The target is a bacterial O-acetyl-ADP-ribose deacetylase: MPFFIVQHDITKIPADVIVNAANTDLLMGGGVCGAIFNAAGPEELQAACDKLAPIETGEAVITPGFNLPARFIIHTAGPIYQPSEKERCEQQLRAAYTNSLKRAVENDCVSVAFPLISSGIYGYPKEEALRVAITAIRDFLTARDLTVFLVLFDASRFFIDGNPIESIEGYVDARSLDFHELLSKKPREKGLGGV

The starting binder is a 125-residue nanobody: DVQLVESGGGSVQAGGSLRLSCAASGKIYGINFYGWFRQAPGKEREGVAAGTSRSGRKYYADSVKGRFTVSLDNAENTVYLQMNSLKPEDTALYYCAAEVGLPAPRLNGGEDGYWGQGTQVTVSS

The two are predicted to dock like this:
Amino acid sequence: MPFFIVQHDITKIPADVIVNAANTDLLMGGGVCGAIFNAAGPEELQAACDKLAPIETGEAVITPGFNLPARFIIHTAGPIYQPSEKERCEQQLRAAYTNSLKRAVENDCVSVAFPLISSGIYGYPKEEALRVAITAIRDFLTARDLTVFLVLFDASRFFIDGNPIESIEGYVDARSLDFHELLSKKPREKGLGGV
Amino acid sequence: DVQLVESGGGSVQAGGSLRLSCAASGKIYGINFYGWFRQAPGKEREGVAAGTSRSGRKYYADSVKGRFTVSLDNAENTVYLQMNSLKPEDTALYYCAAEVGLPAPRLNGGEDGYWGQGTQVTVSS
């Protein structure tokens, strides 16, 4: 139910699960993927990933969290963007979020942290990628009590329909973050008061 | 600092071939993921071809399958795109993108990897 958009280092978020924006071979990459591998222990994580690779675009697989605070890492591959196949790319990107959430629920997780999938060198336009993430996560949460963080490194570069991300429901200012409080807090039945 | 520099673009007749190169300058310890993108005037940038350094598995856009081949020379830190049977529809500015080695970059400062400046490919009928 609670969904938060935050600007933070995903490797520091004490969620049950951290999601890796993976390639289909589950190789250590750069960016968020590289940060996750380094924080988890690159040799141990790569060995676990090698047993699961390759995955298909939109698929999600799970490994231990190793040296991360998280119990697990879910690895998912978003699409390489193709405007001539925009509907297929959107479906695959949505599947990456939905399948990751399914893996988390299947493993009795109560909190999940996502990066923005496919928005880097996979070339998905950032606003479109953000919109797919928000809608896929909110749709999944309509029937479930799961705490989800969408973690942006630099929120100042994101807009939805011309509005800065700071104006979107669920955004939480990084300067006021207390993750232990957020993770222990249940939403009120009458709605979330200010988060 | 790391830069990706594309070369090998130019003008060619339909049915011709070109080979694009993308050399990484600066200190890197390898390329783990690489790809080529293209953008024609007035169109969105689109993925063309991609691969990883570990497996032989490659991605190709449907419009270029069987005509284009992407490859990596990890010893030279150079990515290639061999483009055969070129069509006027392949006319675009071609960009190289790559994620480079370990250790991981600092917390992704808004870029997940490196992008080149682009090299123009023009295919005349």

The site consists mostly of target loops. The nanobody's first binding loop (CDR1) and framework cover a hydrophobic patch formed by target Ile80, Ile121 and Tyr122. CDR2 meets a more polar region around target Asn23, Asp25 and Asp50, while CDR3 reaches target Ile121 and Phe153. Numbering runs sequentially along each chain and follows no antibody scheme.

Every structure and binding verdict here comes from a computed prediction, with nothing measured. Each trial alters the working design, meaning the best so far.

## Trial 1: Position 33

Q: What does Phe33Pro do in CDR1?

A: Predicted binding is about the same, so the starting design stays. Phenylalanine rests against target Ile80, Ile121 and Tyr122, and proline trades the Ile80 contact for Asn23. Hydrogen bonds to the target backbone are gained and lost elsewhere, so the changes may roughly cancel.

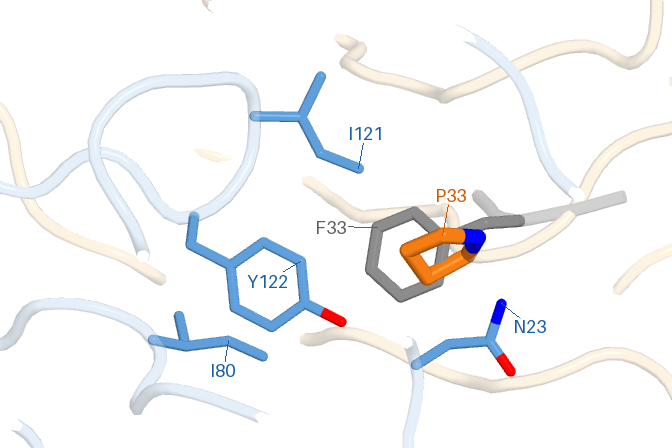
Phe33Pro, with the old side chain gray, the new one orange, and target Asn23, Ile80, Ile121 and Tyr122 blue. These views use one predicted model apiece and draw its polar contacts as dashes; the text follows the consensus of the predictions, so the two can differ.

## Trial 2: Positions 52 and 59

Q: How do Thr52Arg and Tyr59Trp fare together in CDR2?

A: The pair is predicted to bind better and enters the working design. Arg52 gives up threonine's hydrogen bond to target Asp25 and lies against target Asn23 and Leu27. Trp59 still covers target Ile80 and Gln82, without tyrosine's hydrogen bond. Binder Arg57 switches its salt bridge from target Glu56 to Asp25. Broader packing may outweigh the lost polar contacts, but this trial cannot credit either swap alone.

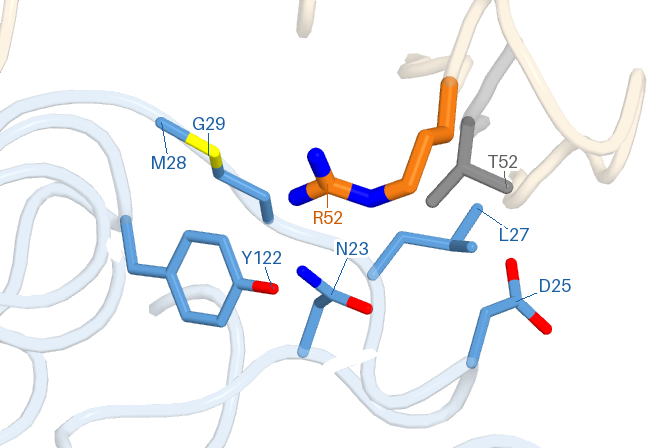
Thr52Arg among target Asn23, Asp25 and Leu27.

## Trial 3: Position 105

Q: What follows from Pro105Gly in CDR3?

A: It is predicted to improve binding and is kept. Proline leans on target Asn38, which glycine only grazes. Further along the loop, binder Asp112 gains salt bridges to target Lys126 and Arg157. Glycine's flexible backbone plausibly lets CDR3 settle where those charges can pair.

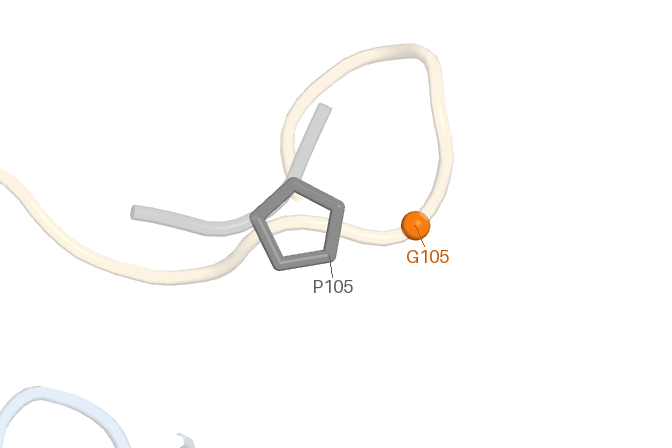
Pro105Gly, with the old binder laid onto the new pose and no target residue near enough to draw.

## Trial 4: Position 33

Q: What does Phe33Pro do in the current working design?

A: It underperforms badly in silico and is dropped. Phenylalanine contacts target Ile121 and Tyr122, whereas the proline variant cannot be placed reliably on the target. This swap was neutral earlier, so the intervening changes seem to have made the design more dependent on the aromatic ring.

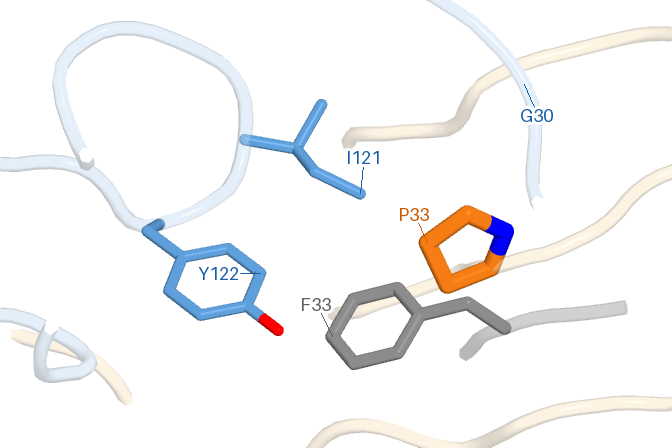
Phe33Pro beside target Gly30, Ile121 and Tyr122.

## Trial 5: Position 33

Q: How about Phe33Arg?

A: This is predicted to bind far worse, and Phe33 stays. No dependable bound structure emerges. Arginine would bring a charge to where the ring meets target Ile121 and Tyr122, probably a poor match for that hydrophobic surface.

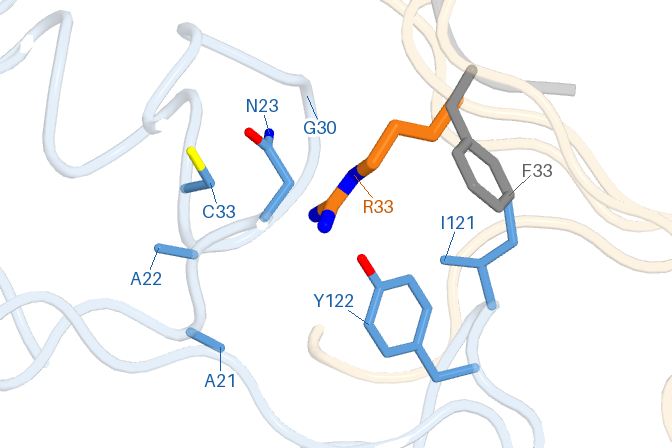
Phe33Arg near target Asn23, Ile121 and Tyr122.

## Trial 6: Positions 111 and 113

Q: What happens with Glu111Leu and Gly113Leu in CDR3?

A: They are predicted to impair binding severely, and neither is kept. Glu111 lies against target Phe153 and hydrogen-bonds to its backbone, while Gly113 just brushes target Ile121. The variant's placement is uncertain. Losing a polar side chain or crowding the glycine position could each be responsible.

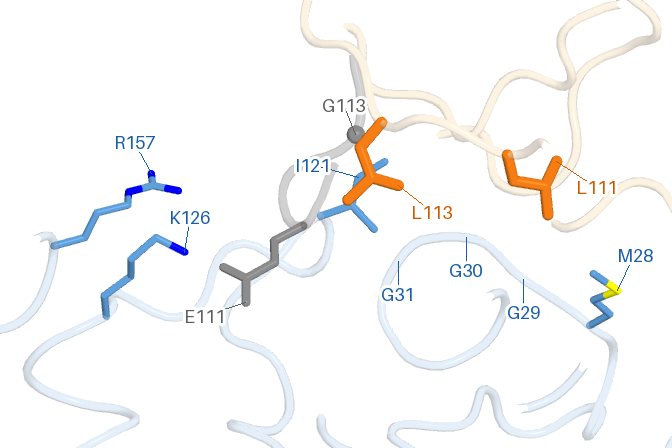
Glu111Leu and Gly113Leu laid onto the earlier pose, with target Gly30, Ile121, Lys126 and Arg157.

## Trial 7: Position 52

Q: What does reversing a CDR2 charge with Arg52Glu do?

A: The variant is predicted to bind worse and is set aside. Glutamate keeps the contact with target Asn23, loses Leu27 and sits close to the target's acidic Asp25. Repulsion between the two carboxylates is a likely cost.

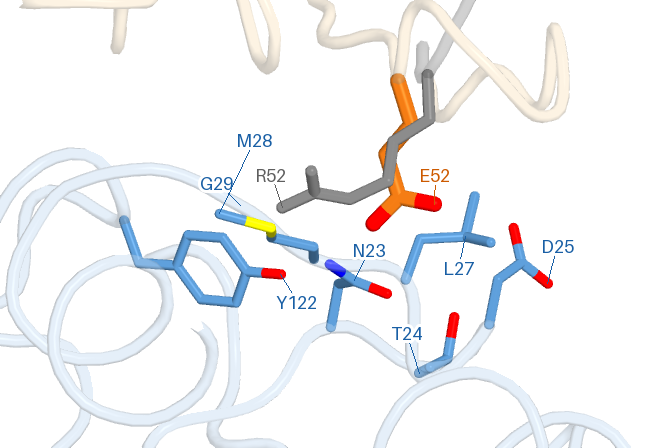
Arg52Glu with target Asn23, Asp25 and Leu27.

## Trial 8: Positions 108 and 112

Q: How does CDR3 respond to Asn108Phe plus Asp112Trp?

A: Predicted binding is far worse, so both are discarded. In the working design, Asn108 touches target Gly30, and Asp112 pairs with target Lys126 and Arg157. The variant has no trustworthy pose. Tryptophan cannot form those salt bridges, though bulk at either position may also matter.

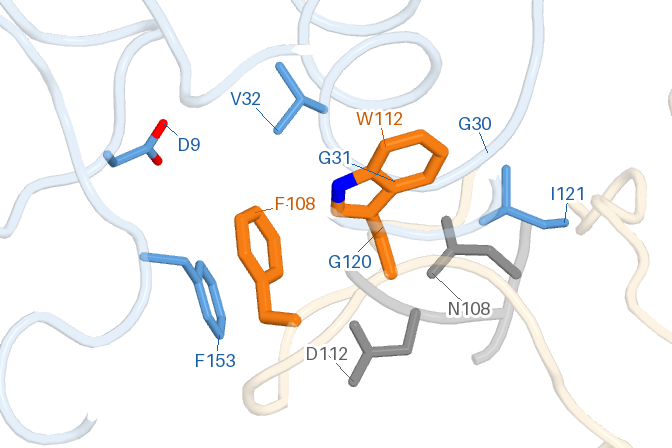
Asn108Phe and Asp112Trp near target Gly30, Ile121 and Phe153.

## Trial 9: Position 107

Q: What comes of Leu107Trp in CDR3?

A: It underperforms in silico and is left behind. Leu107 has no consistent target partner in the working design, and tryptophan merely skims target Gly31. Binder Glu44 and Arg57 also lose packing against target Tyr81 and Asp25, respectively. The large ring may shift the binder while adding little contact itself.

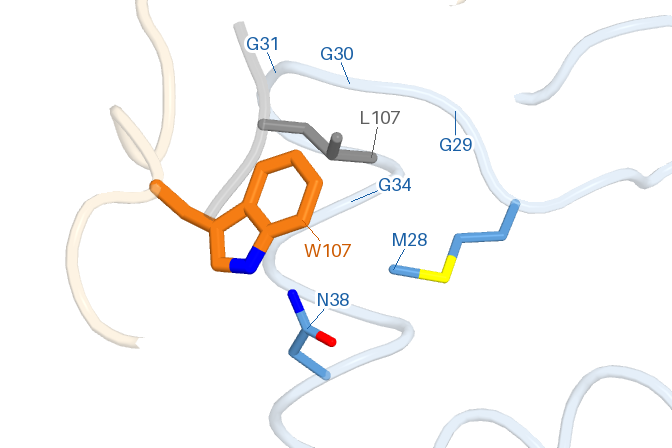
Leu107Trp, with the old binder laid onto the new pose, near target Met28, Gly31 and Asn38.

## Trial 10: Position 112

Q: What is the effect of Asp112Leu in CDR3?

A: It is predicted to impair binding greatly, so Asp112 remains. Leucine is similar in size but cannot pair with target Lys126 and Arg157, and no convincing complex results. This single swap suggests that the negative charge is an important anchor.

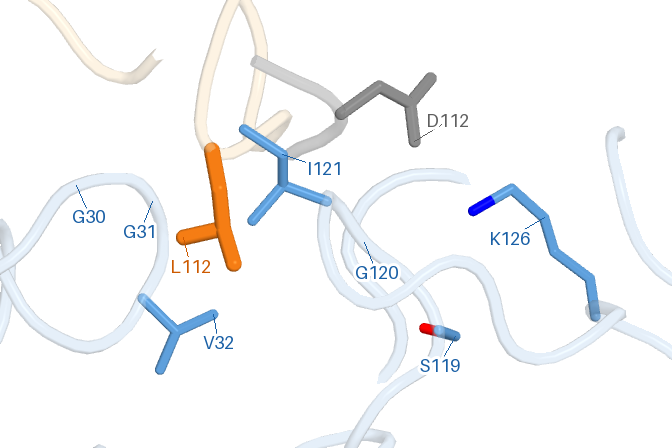
Asp112Leu laid onto the earlier pose, with target Gly120, Ile121 and Lys126.

## Trial 11: Positions 55 and 107

Q: What if Ser55Tyr in CDR2 accompanies Leu107Trp?

A: The combination is predicted to bind worse and is not adopted. Tyr55 exchanges serine's hydrogen bond to target Asp25 for contact with Leu27, and Trp107 now rests on target Gly31 and Val32. The lost bond may matter, but Leu107Trp was unfavorable alone, leaving tyrosine's share unclear.

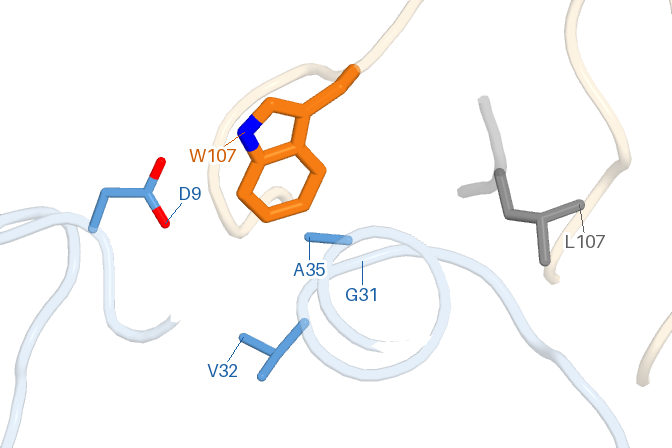
Leu107Trp, with the old binder laid onto the new pose, beside target Asp9, Gly31, Val32 and Ala35.

## Trial 12: Position 107

Q: How does Leu107Ile fare?

A: It outperforms the working design in silico and is carried forward. Where leucine lacks a steady partner, isoleucine nestles against target Met28, Gly29 and Gly30. The two side chains are equal in size, but isoleucine branches nearer the backbone, which may suit this glycine-rich target loop.

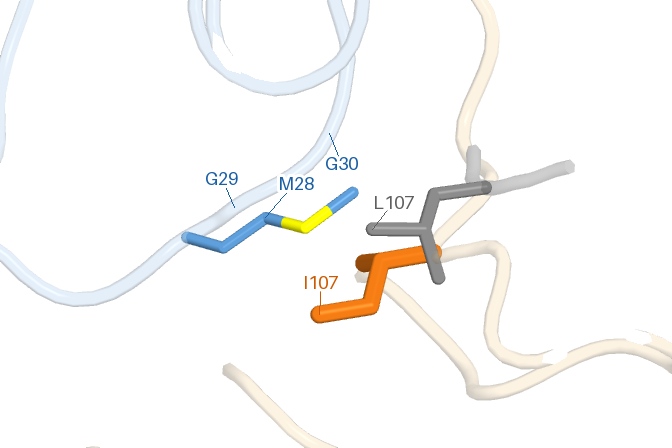
Leu107Ile beside target Met28, Gly29 and Gly30.

## Trial 13: Position 52

Q: What does Arg52Thr, a return to the starting residue, do?

A: It is predicted to bind worse, so Arg52 stays. Threonine recovers its hydrogen bond to target Asp25 but loses Leu27, and binder Ile107 slips off target Met28 and Gly29. In this setting, the bond apparently fails to repay the lost packing.

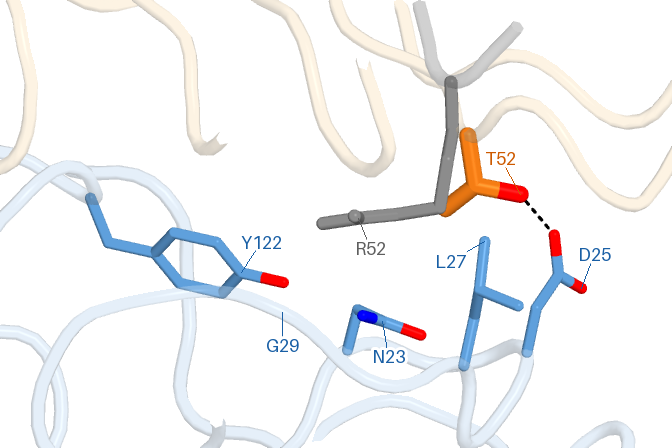
Arg52Thr among target Asn23, Asp25 and Leu27.

## Trial 14: Position 97

Q: What happens with Ala97Met at the base of CDR3?

A: Predicted binding falls sharply, and alanine is retained. Both side chains touch target Ile121, and binder Phe37 even gains contact with target Gly123. The contacts do not explain the result, although methionine may be too large for the space.

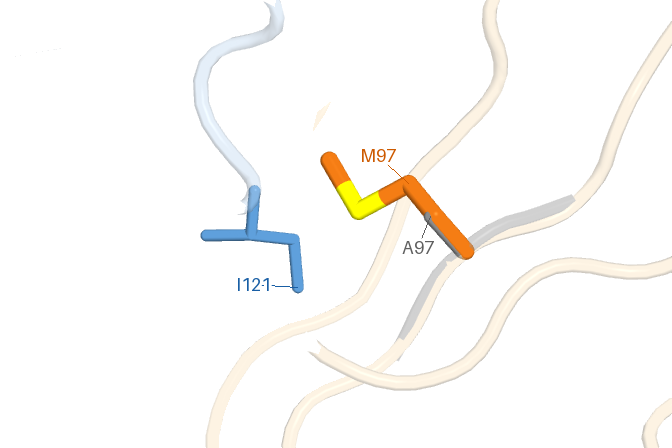
Ala97Met next to target Ile121.

## Trial 15: Positions 55 and 57

Q: How do Ser55Glu and Arg57Leu affect CDR2?

A: Together they are predicted to bind far worse and are dropped. Ser55 hydrogen-bonds to target Asp25, while Arg57 forms a salt bridge with it and a hydrogen bond to target Thr24. The variant cannot be positioned with confidence. Removing both partners of Asp25 while adding a nearby negative charge is a plausible cause.

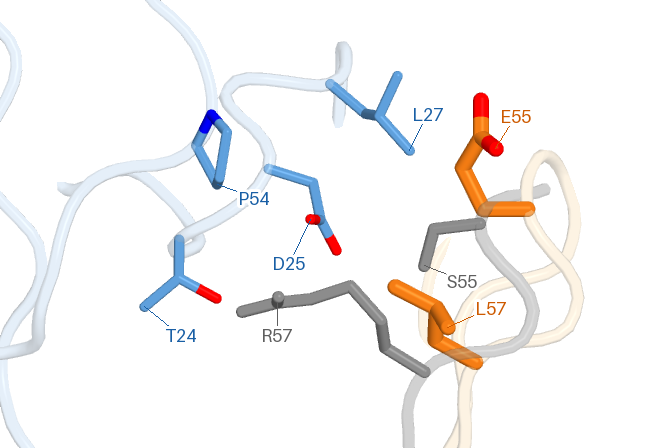
Ser55Glu and Arg57Leu with target Thr24, Asp25, Leu27 and Pro54.

## Trial 16: Positions 33 and 98

Q: What about Phe33Arg in CDR1 with Ala98Gly in CDR3?

A: The pair underperforms by a wide margin in silico, and neither swap is kept. Phe33 sits against target Ile121 and Tyr122, while Ala98 scarcely reaches Ile121. The variant yields no reliable structure. Phe33Arg alone was similarly damaging, so this says little about glycine.

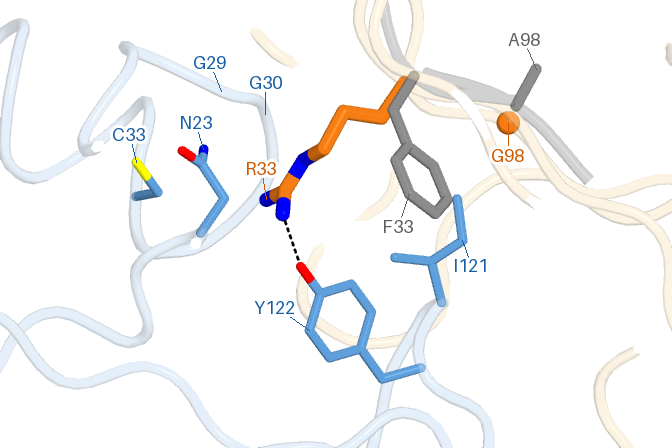
Phe33Arg and Ala98Gly near target Asn23, Ile121 and Tyr122.

## Trial 17: Positions 33 and 52

Q: What about Phe33Pro in CDR1 with Arg52Thr in CDR2?

A: The pair is predicted to improve binding and joins the working design. Pro33 keeps contact with target Ile121 and trades Tyr122 for Asn23. Thr52 gives up target Leu27, stays against Asn23 and hydrogen-bonds to Asp25. Binder Phe37 regains target Ile121 and Gly123, and binder Arg54 recovers its salt bridge to target Asp50.

Arg52Thr alone was unfavorable in this same design. Phe33Pro was neutral earlier alongside Thr52 and very costly alongside Arg52. The positions therefore appear coupled, perhaps because two compact residues around target Asn23 let neighboring parts of the binder move closer.

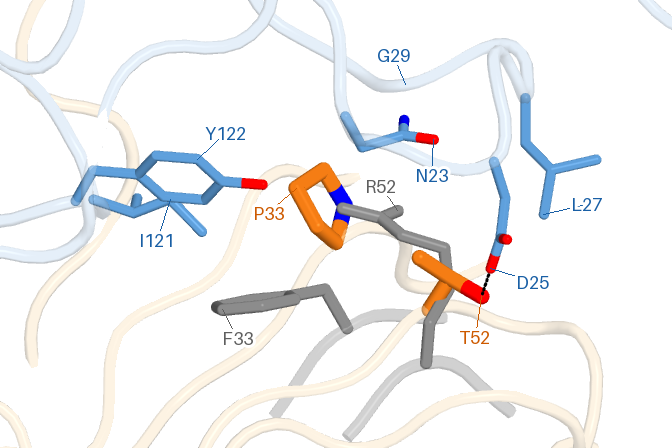
Phe33Pro and Arg52Thr among target Asn23, Asp25, Leu27, Ile121 and Tyr122.

## What this target wants

The best design overall comes from trial 17: DVQLVESGGGSVQAGGSLRLSCAASGKIYGINPYGWFRQAPGKEREGVAAGTSRSGRKWYADSVKGRFTVSLDNAENTVYLQMNSLKPEDTALYYCAAEVGLPAGRINGGEDGYWGQGTQVTVSS

It carries Phe33Pro, Tyr59Trp, Pro105Gly and Leu107Ile, with position 52 back at threonine. It is predicted to bind far better than the start, with a confidently modelled interface.

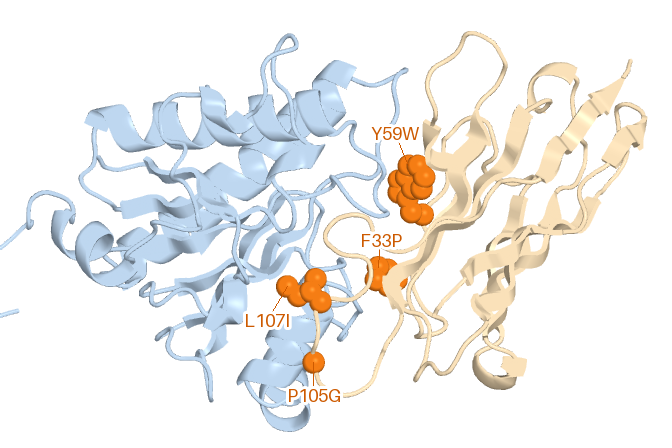
The final complex, with the target pale blue, the binder pale orange and side chains that differ from the start as orange spheres.

The predictions favor close hydrophobic cover of target Ile121 by binder Pro33, Phe37, a small Ala97 and Trp115, with aromatic Trp59 over target Ile80 and Gln82. Binder positions 33 and 52 are best chosen together, and proline with threonine is the preferred pairing in the final setting. Framework Glu44 and Gly47 add hydrogen bonds to target Tyr81, though neither was varied.

Around that core, the predictions favor complementary charges: binder Arg54 and Arg57 facing target Asp50 and Asp25, and binder Asp112 facing target Lys126 and Arg157. In CDR3 they also prefer flexible Gly105 and branched Ile107, which ends up against target Gly31, Ala35 and Phe153.

They disfavor acidic side chains near target Asp25 and, on the binder, arginine at 33, extra bulk at 97 or 107, and loss of the charge at 112.